Mutants of an antibody Fv against a Cohnella YugN-like family protein

The target was a YugN-like family protein from Cohnella, its residues written without a prefix: MLLDNTGLNGMRSDLGHLDESGDKLGFVRWQWEYRRATYDLKLHDRTNGQDYFLRITTRAIEGKLENPDAILEVEAVYIGRATFPHGLDYESPIPQPILNAATQRTQDLKKLLS

The starting Fv had heavy (H:) and light (L:) chains, each numbered sequentially: VH: QVQLQESGPGLVKPSETLSLTCTVSGFPVSEYNLHWVRQAPGKGLEWLGVIYSVGSTNYNTPFTSRLTISVDTSKNQFSLKLSSVTAADTAVYYCAREDKSFLVHWGQGTLVTVSS VL: EIVLTQSPDFQSVTPKEKVTITCRASQSVRKFRHWYQQKPDQSPKLLIKHTSTLVSGIPSRFSGSGSGTDFTLTINSLEAEDAATYYCQQDLSSPDTFGQGTKLEIK

The two are predicted to dock like this:
Amino acid sequence: MLLDNTGLNGMRSDLGHLDESGDKLGFVRWQWEYRRATYDLKLHDRTNGQDYFLRITTRAIEGKLENPDAILEVEAVYIGRATFPHGLDYESPIPQPILNAATQRTQDLKKLLS
Amino acid sequence: QVQLQESGPGLVKPSETLSLTCTVSGFPVSEYNLHWVRQAPGKGLEWLGVIYSVGSTNYNTPFTSRLTISVDTSKNQFSLKLSSVTAADTAVYYCAREDKSFLVHWGQGTLVTVSS
Amino acid sequence: EIVLTQSPDFQSVTPKEKVTITCRASQSVRKFRHWYQQKPDQSPKLLIKHTSTLVSGIPSRFSGSGSGTDFTLTINSLEAEDAATYYCQQDLSSPDTFGQGTKLEIK
Repeated sequence: MLLDNTGLNGMRSDLGHLDESGDKLGFVRWQWEYRRATYDLKLHDRTNGQDYFLRITTRAIEGKLENPDAILEVEAVYIGRATFPHGLDYESPIPQPILNAATQRTQDLKKLLS
Repeated sequence: QVQLQESGPGLVKPSETLSLTCTVSGFPVSEYNLHWVRQAPGKGLEWLGVIYSVGSTNYNTPFTSRLTISVDTSKNQFSLKLSSVTAADTAVYYCAREDKSFLVHWGQGTLVTVSS
Repeated sequence: EIVLTQSPDFQSVTPKEKVTITCRASQSVRKFRHWYQQKPDQSPKLLIKHTSTLVSGIPSRFSGSGSGTDFTLTINSLEAEDAATYYCQQDLSSPDTFGQGTKLEIK
């Protein structure tokens, strides 16, 4: 599920600041490509026992991801049920408490990146 | 060499759709973030929106219901459609490409007049 | 959205004088603040990127500075060809926004 109303899409940060800000909120950075990284936050629903990922996708628009001065741009924000090992299930419904928590965390991240 | 050139009708009637094309050379449209910016006569620059290399878009808030930016990779072009135009949409329209996150490469601009 | 307000709107200046143009953002934009020059009948030209970095090929009389919500463009020893309209811009977050412009004229 895309979250297009977070205000994060198109937001820019250097890698060092984005790593620090994400870490403060419990995001873990993953890199599958030289120029793209995702920041994943696991959210647990105690009612149904399922895990969900809030996933912030980014691209390096200047510099390389090994350099903390690289400039990253947020491309999209996803929320989905976690699948092994790092996938998202886009078809399963997202519980309202999980959506509320994801919304809060996106706003907290937006504040830290400002 | 990177070049951008706007093209389209110079005159559009009120309530109709303004349609512009940016023809580019020196780079593939699918690999860059591409912007539209306009400037009303005697006024400042107004950012309209961007299409990202991954295909997603962001539009300036006043335009979210009227603006469409799209890419045609086969023609190496990207386009602007602005619906329901009024005289307030009269402006010089620029297409622009990011270079290392900055709007460095601009077209020369094309004047579009909205008048009956 | 982040609103940028420039000051002054207009200034008539004498060659060789120092000119300062200010831009105030409605919230912090960190280093993501830039300056453009636009001469009559021309497209905008990037002068300063990321607050203070001079773009290659731009004369060293141009400089930028700032922190928080306020940032400035300075032209040391103005030259006649510097007569233009100047715009600040932010691209920290979408939508990208421009200041309303500052027109410089030569006396």

All structures and binding outcomes described here were predicted by computation, and none was measured in an assay.

1. H:Y52G removed a CDR-H2 tyrosine that lay against target E73. The mutation rendered the binder far less potent in predicted binding, and the starting design remained the incumbent. No reliable pose emerged. Glycine presumably both gave up the ring's packing surface and loosened the loop.

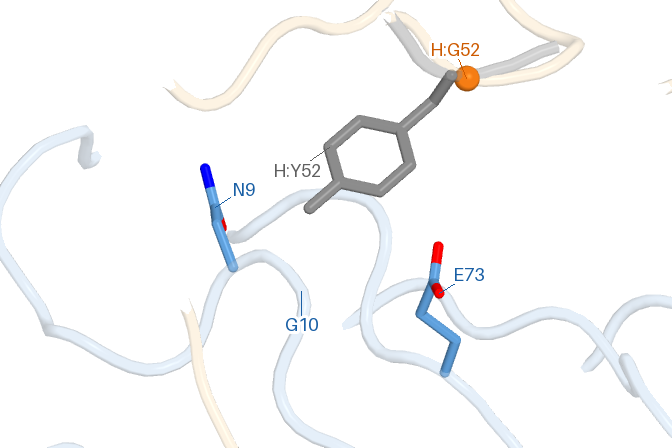
H:Y52G is shown with the old side chain in gray, the new residue in orange and target N9, G10 and E73 in blue. Only one of the repeated predictions is pictured each time, with dashes for its possible hydrogen bonds; some don't hold up in repeat predictions, and the text doesn't count them.

2. L:L92F replaced a CDR-L3 leucine that contacted M11 and S114 and shared a backbone hydrogen bond with R12. The computed binding call was a gain, and the mutant became the incumbent. Phenylalanine only grazed G10, M11, R12 and L113, while H:N33 exchanged its bonds to R59 and E73 for one to E75. A larger nonpolar side chain may have suited the site, although such faint contacts did not establish that.

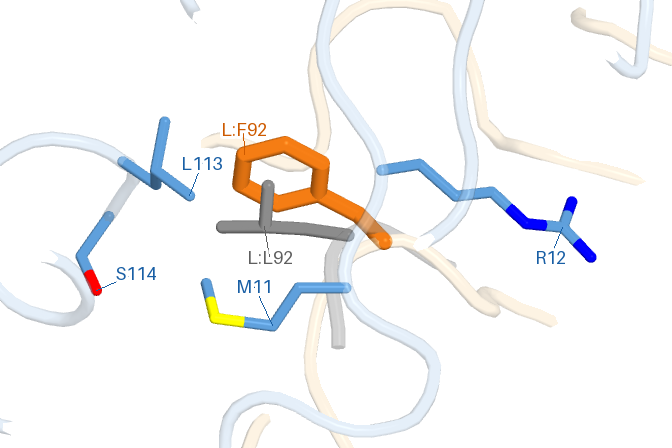
L:L92F is shown with target M11, R12, L113 and S114.

3. H:S101R put arginine in place of a CDR-H3 serine that rested on I61. As far as predicted binding went, it was detrimental and was dropped. Arginine still reached I61 but brought a positive charge near R12, which lost its contact with L:F32. Repulsion and crowding were both plausible causes.

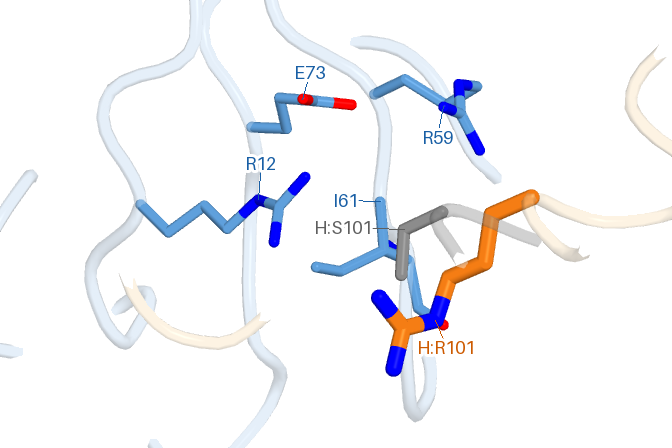
H:S101R is shown with target R12, R59, I61 and E73.

4. H:S56V altered a CDR-H2 serine that touched target L2 and A76 and hydrogen-bonded to the E75 backbone. It was predicted to be a wash, and the incumbent stood. Valine, lacking a hydroxyl, merely brushed N9 and E75. Gains elsewhere, including a salt bridge from H:E98 to R12, may have offset the lost hydrogen bonds.

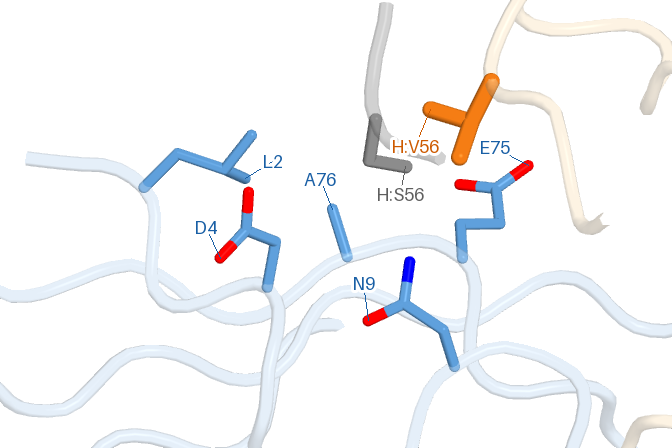
H:S56V is shown with target L2, N9, E75 and A76.

5. H:S53P introduced proline at a CDR-H2 position that had scarcely reached R36. For modelled binding it was highly beneficial, and it joined L:L92F in the incumbent. The pose shifted, proline settled against R59, and H:N33 left E75 to recover its hydrogen bonds to R59 and E73. The ring probably restrained the loop in a shape that suited this arrangement.

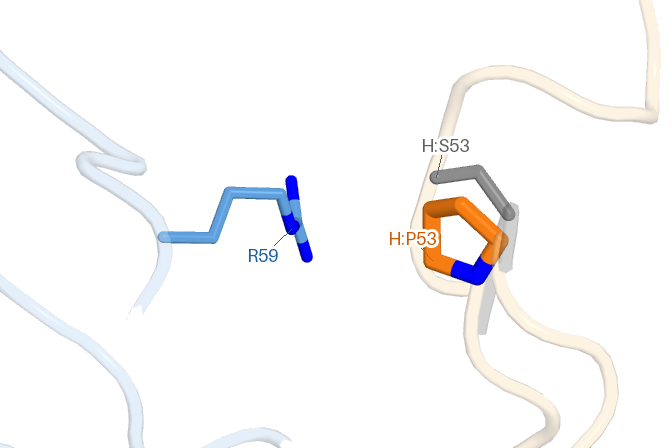
H:S53P is shown with target R59, the old binder superimposed on the new pose.

6. L:F92Y added a hydroxyl to the CDR-L3 ring, which by then lay against M11, R12, L113 and S114. Put simply, the binder was predicted to stick much less tightly, so phenylalanine stayed. Tyrosine kept the M11 and R12 contacts and hydrogen-bonded to the backbones of L113 and S114 instead of packing there. Those bonds perhaps failed to repay the cost of stripping water from the hydroxyl.

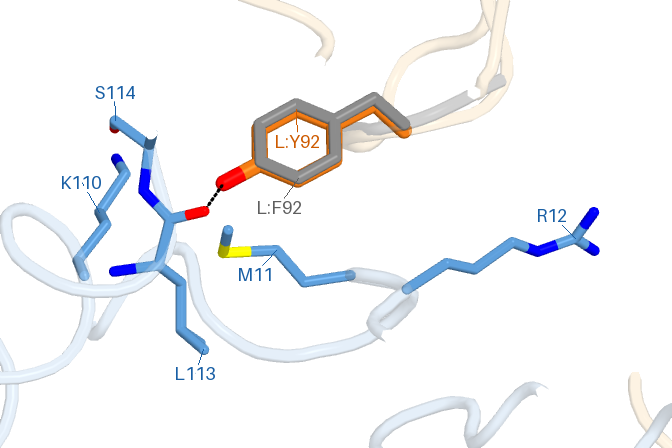
L:F92Y is shown with target M11, R12, L113 and S114.

7. L:F32I exchanged a CDR-L1 phenylalanine, seated against R12, S13 and I71, for isoleucine. It rendered the modelled binder far less potent and was discarded. The complex could not be placed with confidence, suggesting that a branched hydrophobic side chain was no substitute for the flat ring.

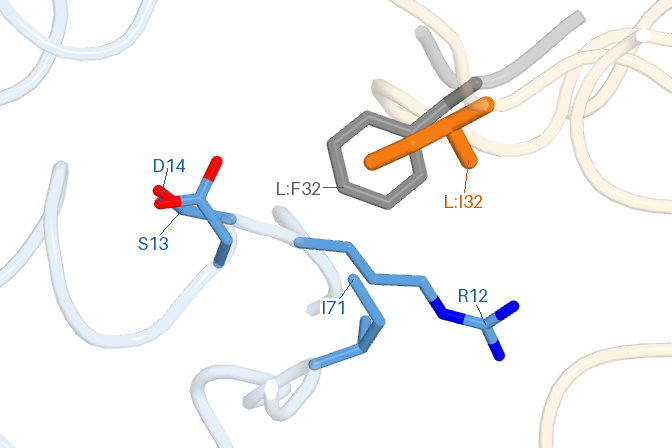
L:F32I is shown with target R12, S13, D14 and I71.

8. H:P53A replaced the CDR-H2 proline that leaned on R59. The computed binding call was a large loss, and proline was retained. Alanine made no lasting target contact, the pose moved, and both the H:N33 hydrogen bonds and the H:E98 salt bridge to R12 disappeared. Like serine, alanine apparently lacked the ring needed to shape the loop and meet R59.

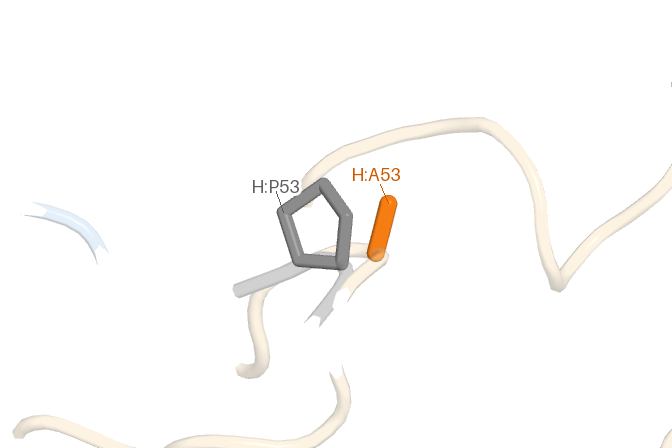
H:P53A is shown with the old binder superimposed on the new pose and no target residue near enough to draw.

9. H:N33E placed an acid at the CDR-H1 asparagine that hydrogen-bonded to both R59 and E73. As far as predicted binding went, it was severely detrimental and was not kept. No dependable pose was obtained. Although glutamate could in principle pair with R59, it was longer, lacked the amide donor and probably repelled E73.

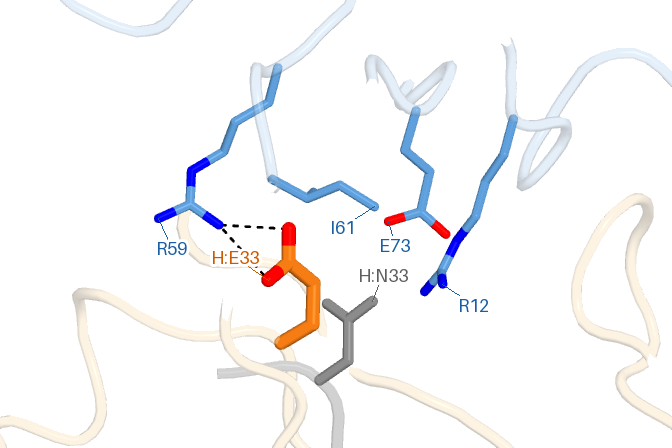
H:N33E is shown with target R12, R59, I61 and E73.

10. L:R30K substituted lysine for a CDR-L1 arginine that hydrogen-bonded to H17 and lay against H17 and S114. The prediction was a major setback, leaving the incumbent unchanged. Lysine only skimmed L113 and S114, and L:F92 lost its packing with R12 and L113. The broad guanidinium group therefore seemed to supply something that positive charge alone did not.

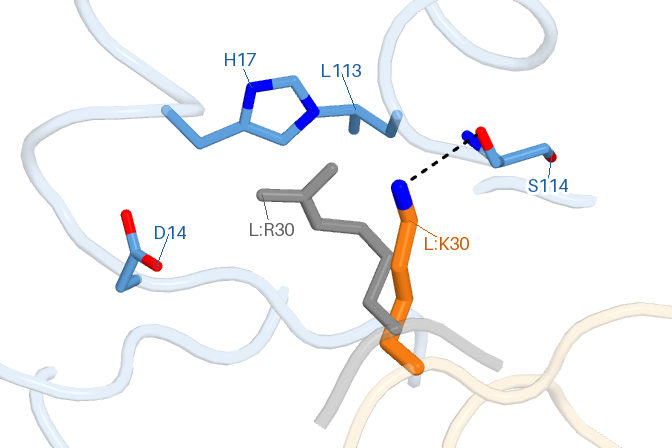
L:R30K is shown with target D14, H17, L113 and S114.

11. H:N33S shortened the CDR-H1 side chain that bridged R59 and E73. For computed binding it was very harmful, and asparagine stayed. Serine held R59 but not E73, while light-chain contacts with L113 and S114 also lapsed. Its hydroxyl was probably too short a link to join both partners.

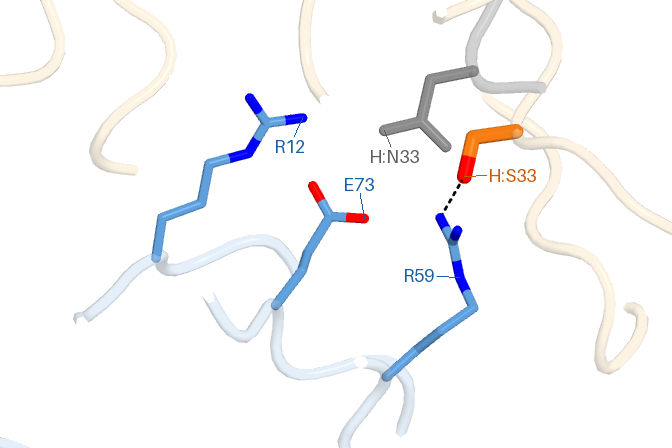
H:N33S is shown with target R12, R59 and E73.

12. H:S101I changed the CDR-H3 serine, which in this incumbent touched I61, hydrogen-bonded to E62 and bound R12 through its own backbone. The binder was expected to stick less tightly, and the mutation was set aside. Isoleucine made neither hydrogen bond and only glanced off I61 and E62, perhaps because its branched bulk kept the loop from seating.

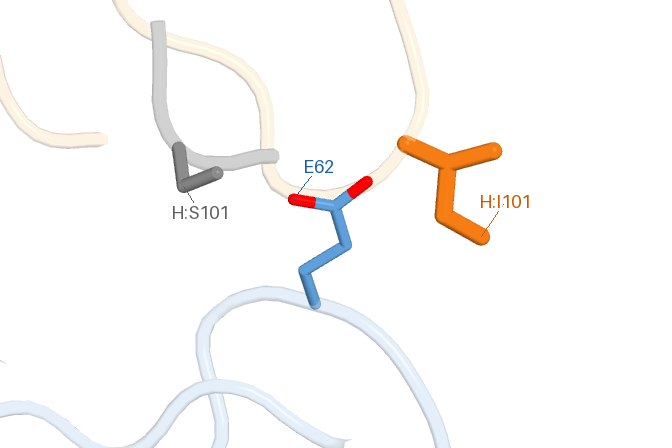
H:S101I is shown with target E62, the old binder superimposed on the new pose.

13. H:S101Q put a longer polar side chain at the same serine, beside R12, I61 and E62. It rendered the binder less potent in the prediction and was not adopted. Glutamine preserved the backbone bond to R12 and the I61 contact but not the bond to E62, implying that polarity was insufficient without serine's short reach.

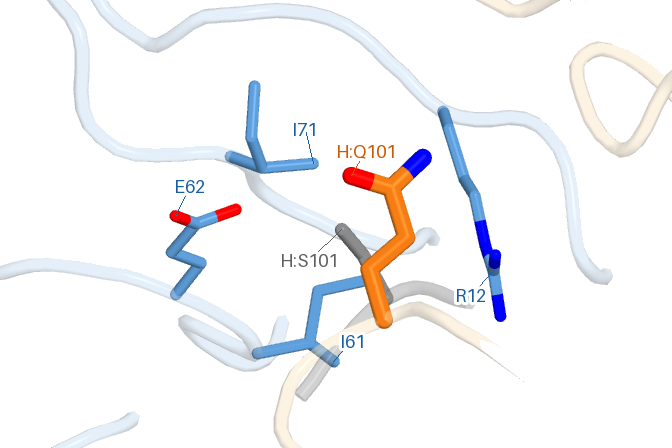
H:S101Q is shown with target R12, I61, E62 and I71.

14. H:V54I added one carbon to a CDR-H2 valine in marginal contact with R36 and E75. The computed binding call was a gain, and the mutation was carried into the incumbent. Isoleucine packed against E75 with no contact changes elsewhere. The extra length likely closed a small gap while preserving valine's branched shape.

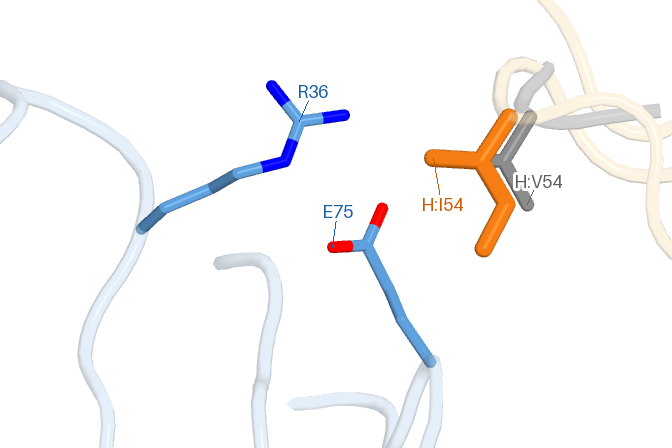
H:V54I is shown with target R36 and E75.

15. L:F32Q set a flexible amide in place of the CDR-L1 ring that covered R12, S13 and I71. As far as modelled binding went, it was strongly detrimental, and the incumbent stood. The pose was too uncertain to assign contacts. Like isoleucine, glutamine presumably could not reproduce the broad aromatic face.

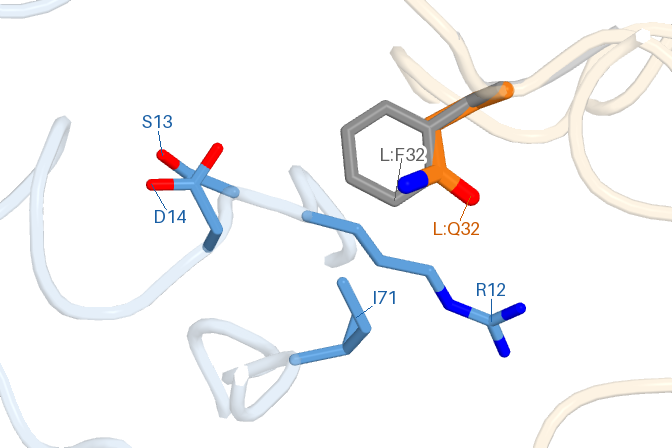
L:F32Q is shown with target R12, S13, D14 and I71.

16. H:N33I made the CDR-H1 partner of R59 and E73 nonpolar. It was predicted to be a severe setback and was dropped. Isoleucine made only slight contact with R59, I61 and E73, and a new bond from H:Y52 to E73 apparently did not compensate. All three replacements thus pointed to a need for a compact amide that both donated and accepted hydrogen bonds.

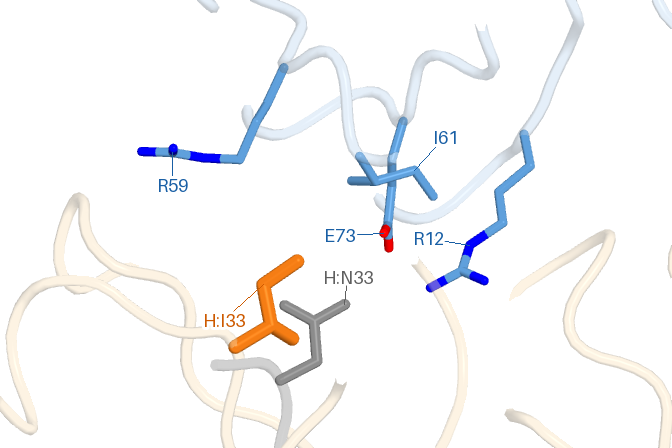
H:N33I is shown with target R12, R59, I61 and E73.

17. H:S101E brought a negative charge to the CDR-H3 serine that engaged R12, I61 and E62. For predicted binding it was harmful, so serine remained. Glutamate kept the backbone bond and lay against R12 and I61, but the hydrogen bond to E62 gave way to closely spaced like charges. Since basic, nonpolar, neutral polar and acidic replacements all fared worse, their greater size was the likely common fault.

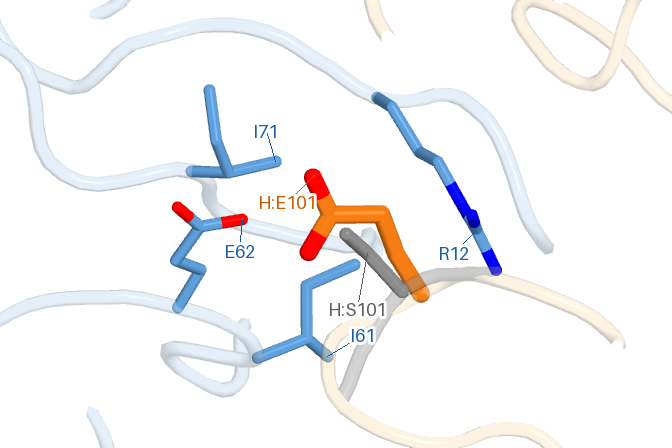
H:S101E is shown with target R12, I61, E62 and I71.

18. L:F32Y added a hydroxyl to the CDR-L1 phenylalanine that met R12, S13 and I71. Put simply, the binder was predicted to stick far less tightly, and the mutation was discarded. Tyrosine held no consistent contact with the target. Aromatic character alone seemed insufficient, possibly because the site could not accommodate a polar tip on the ring.

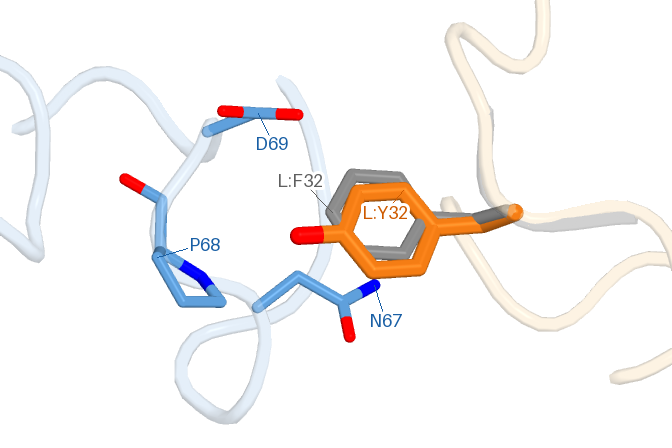
L:F32Y is shown with target N67, P68 and D69, the old binder superimposed on the new pose.

The best design of the series, H:S53P + H:V54I + L:L92F, had a confidently modelled interface and ranked far above the start in predicted binding: VH: QVQLQESGPGLVKPSETLSLTCTVSGFPVSEYNLHWVRQAPGKGLEWLGVIYPIGSTNYNTPFTSRLTISVDTSKNQFSLKLSSVTAADTAVYYCAREDKSFLVHWGQGTLVTVSS VL: EIVLTQSPDFQSVTPKEKVTITCRASQSVRKFRHWYQQKPDQSPKLLIKHTSTLVSGIPSRFSGSGSGTDFTLTINSLEAEDAATYYCQQDFSSPDTFGQGTKLEIK

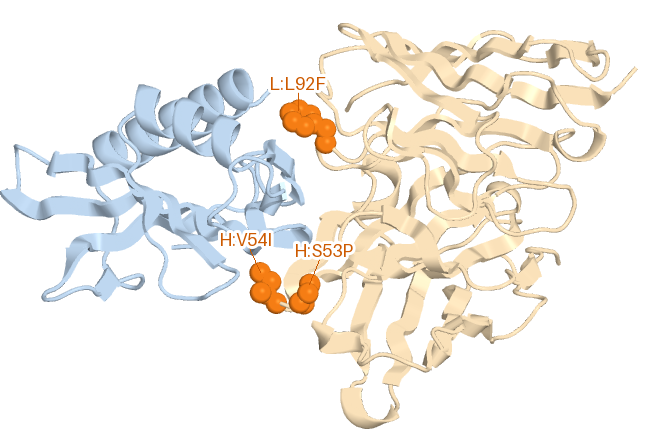
The final complex is shown with the target in pale blue, the binder in pale orange and the side chains from H:S53P + H:V54I + L:L92F as orange spheres.

On the heavy chain, the predictions favored a compact amide at H:N33 between R59 and E73, a ring at H:Y52 against E73, proline at H:P53 against R59, and a branched nonpolar H:I54 long enough to reach E75. They also favored a small hydroxyl side chain at H:S101 beside I61 and E62, whereas H:S56 tolerated valine.

On the light chain, they favored unsubstituted phenyl rings at L:F32, against R12, S13 and I71, and at L:F92, against M11, R12 and S114, with arginine at L:R30 beside H17 and S114. H:E98 and L:D91 formed salt bridges to R12, although neither was varied. The changes to avoid were removing the ring of H:Y52 or H:P53, enlarging H:S101, replacing H:N33 or L:F32, and the seemingly conservative L:F92Y and L:R30K.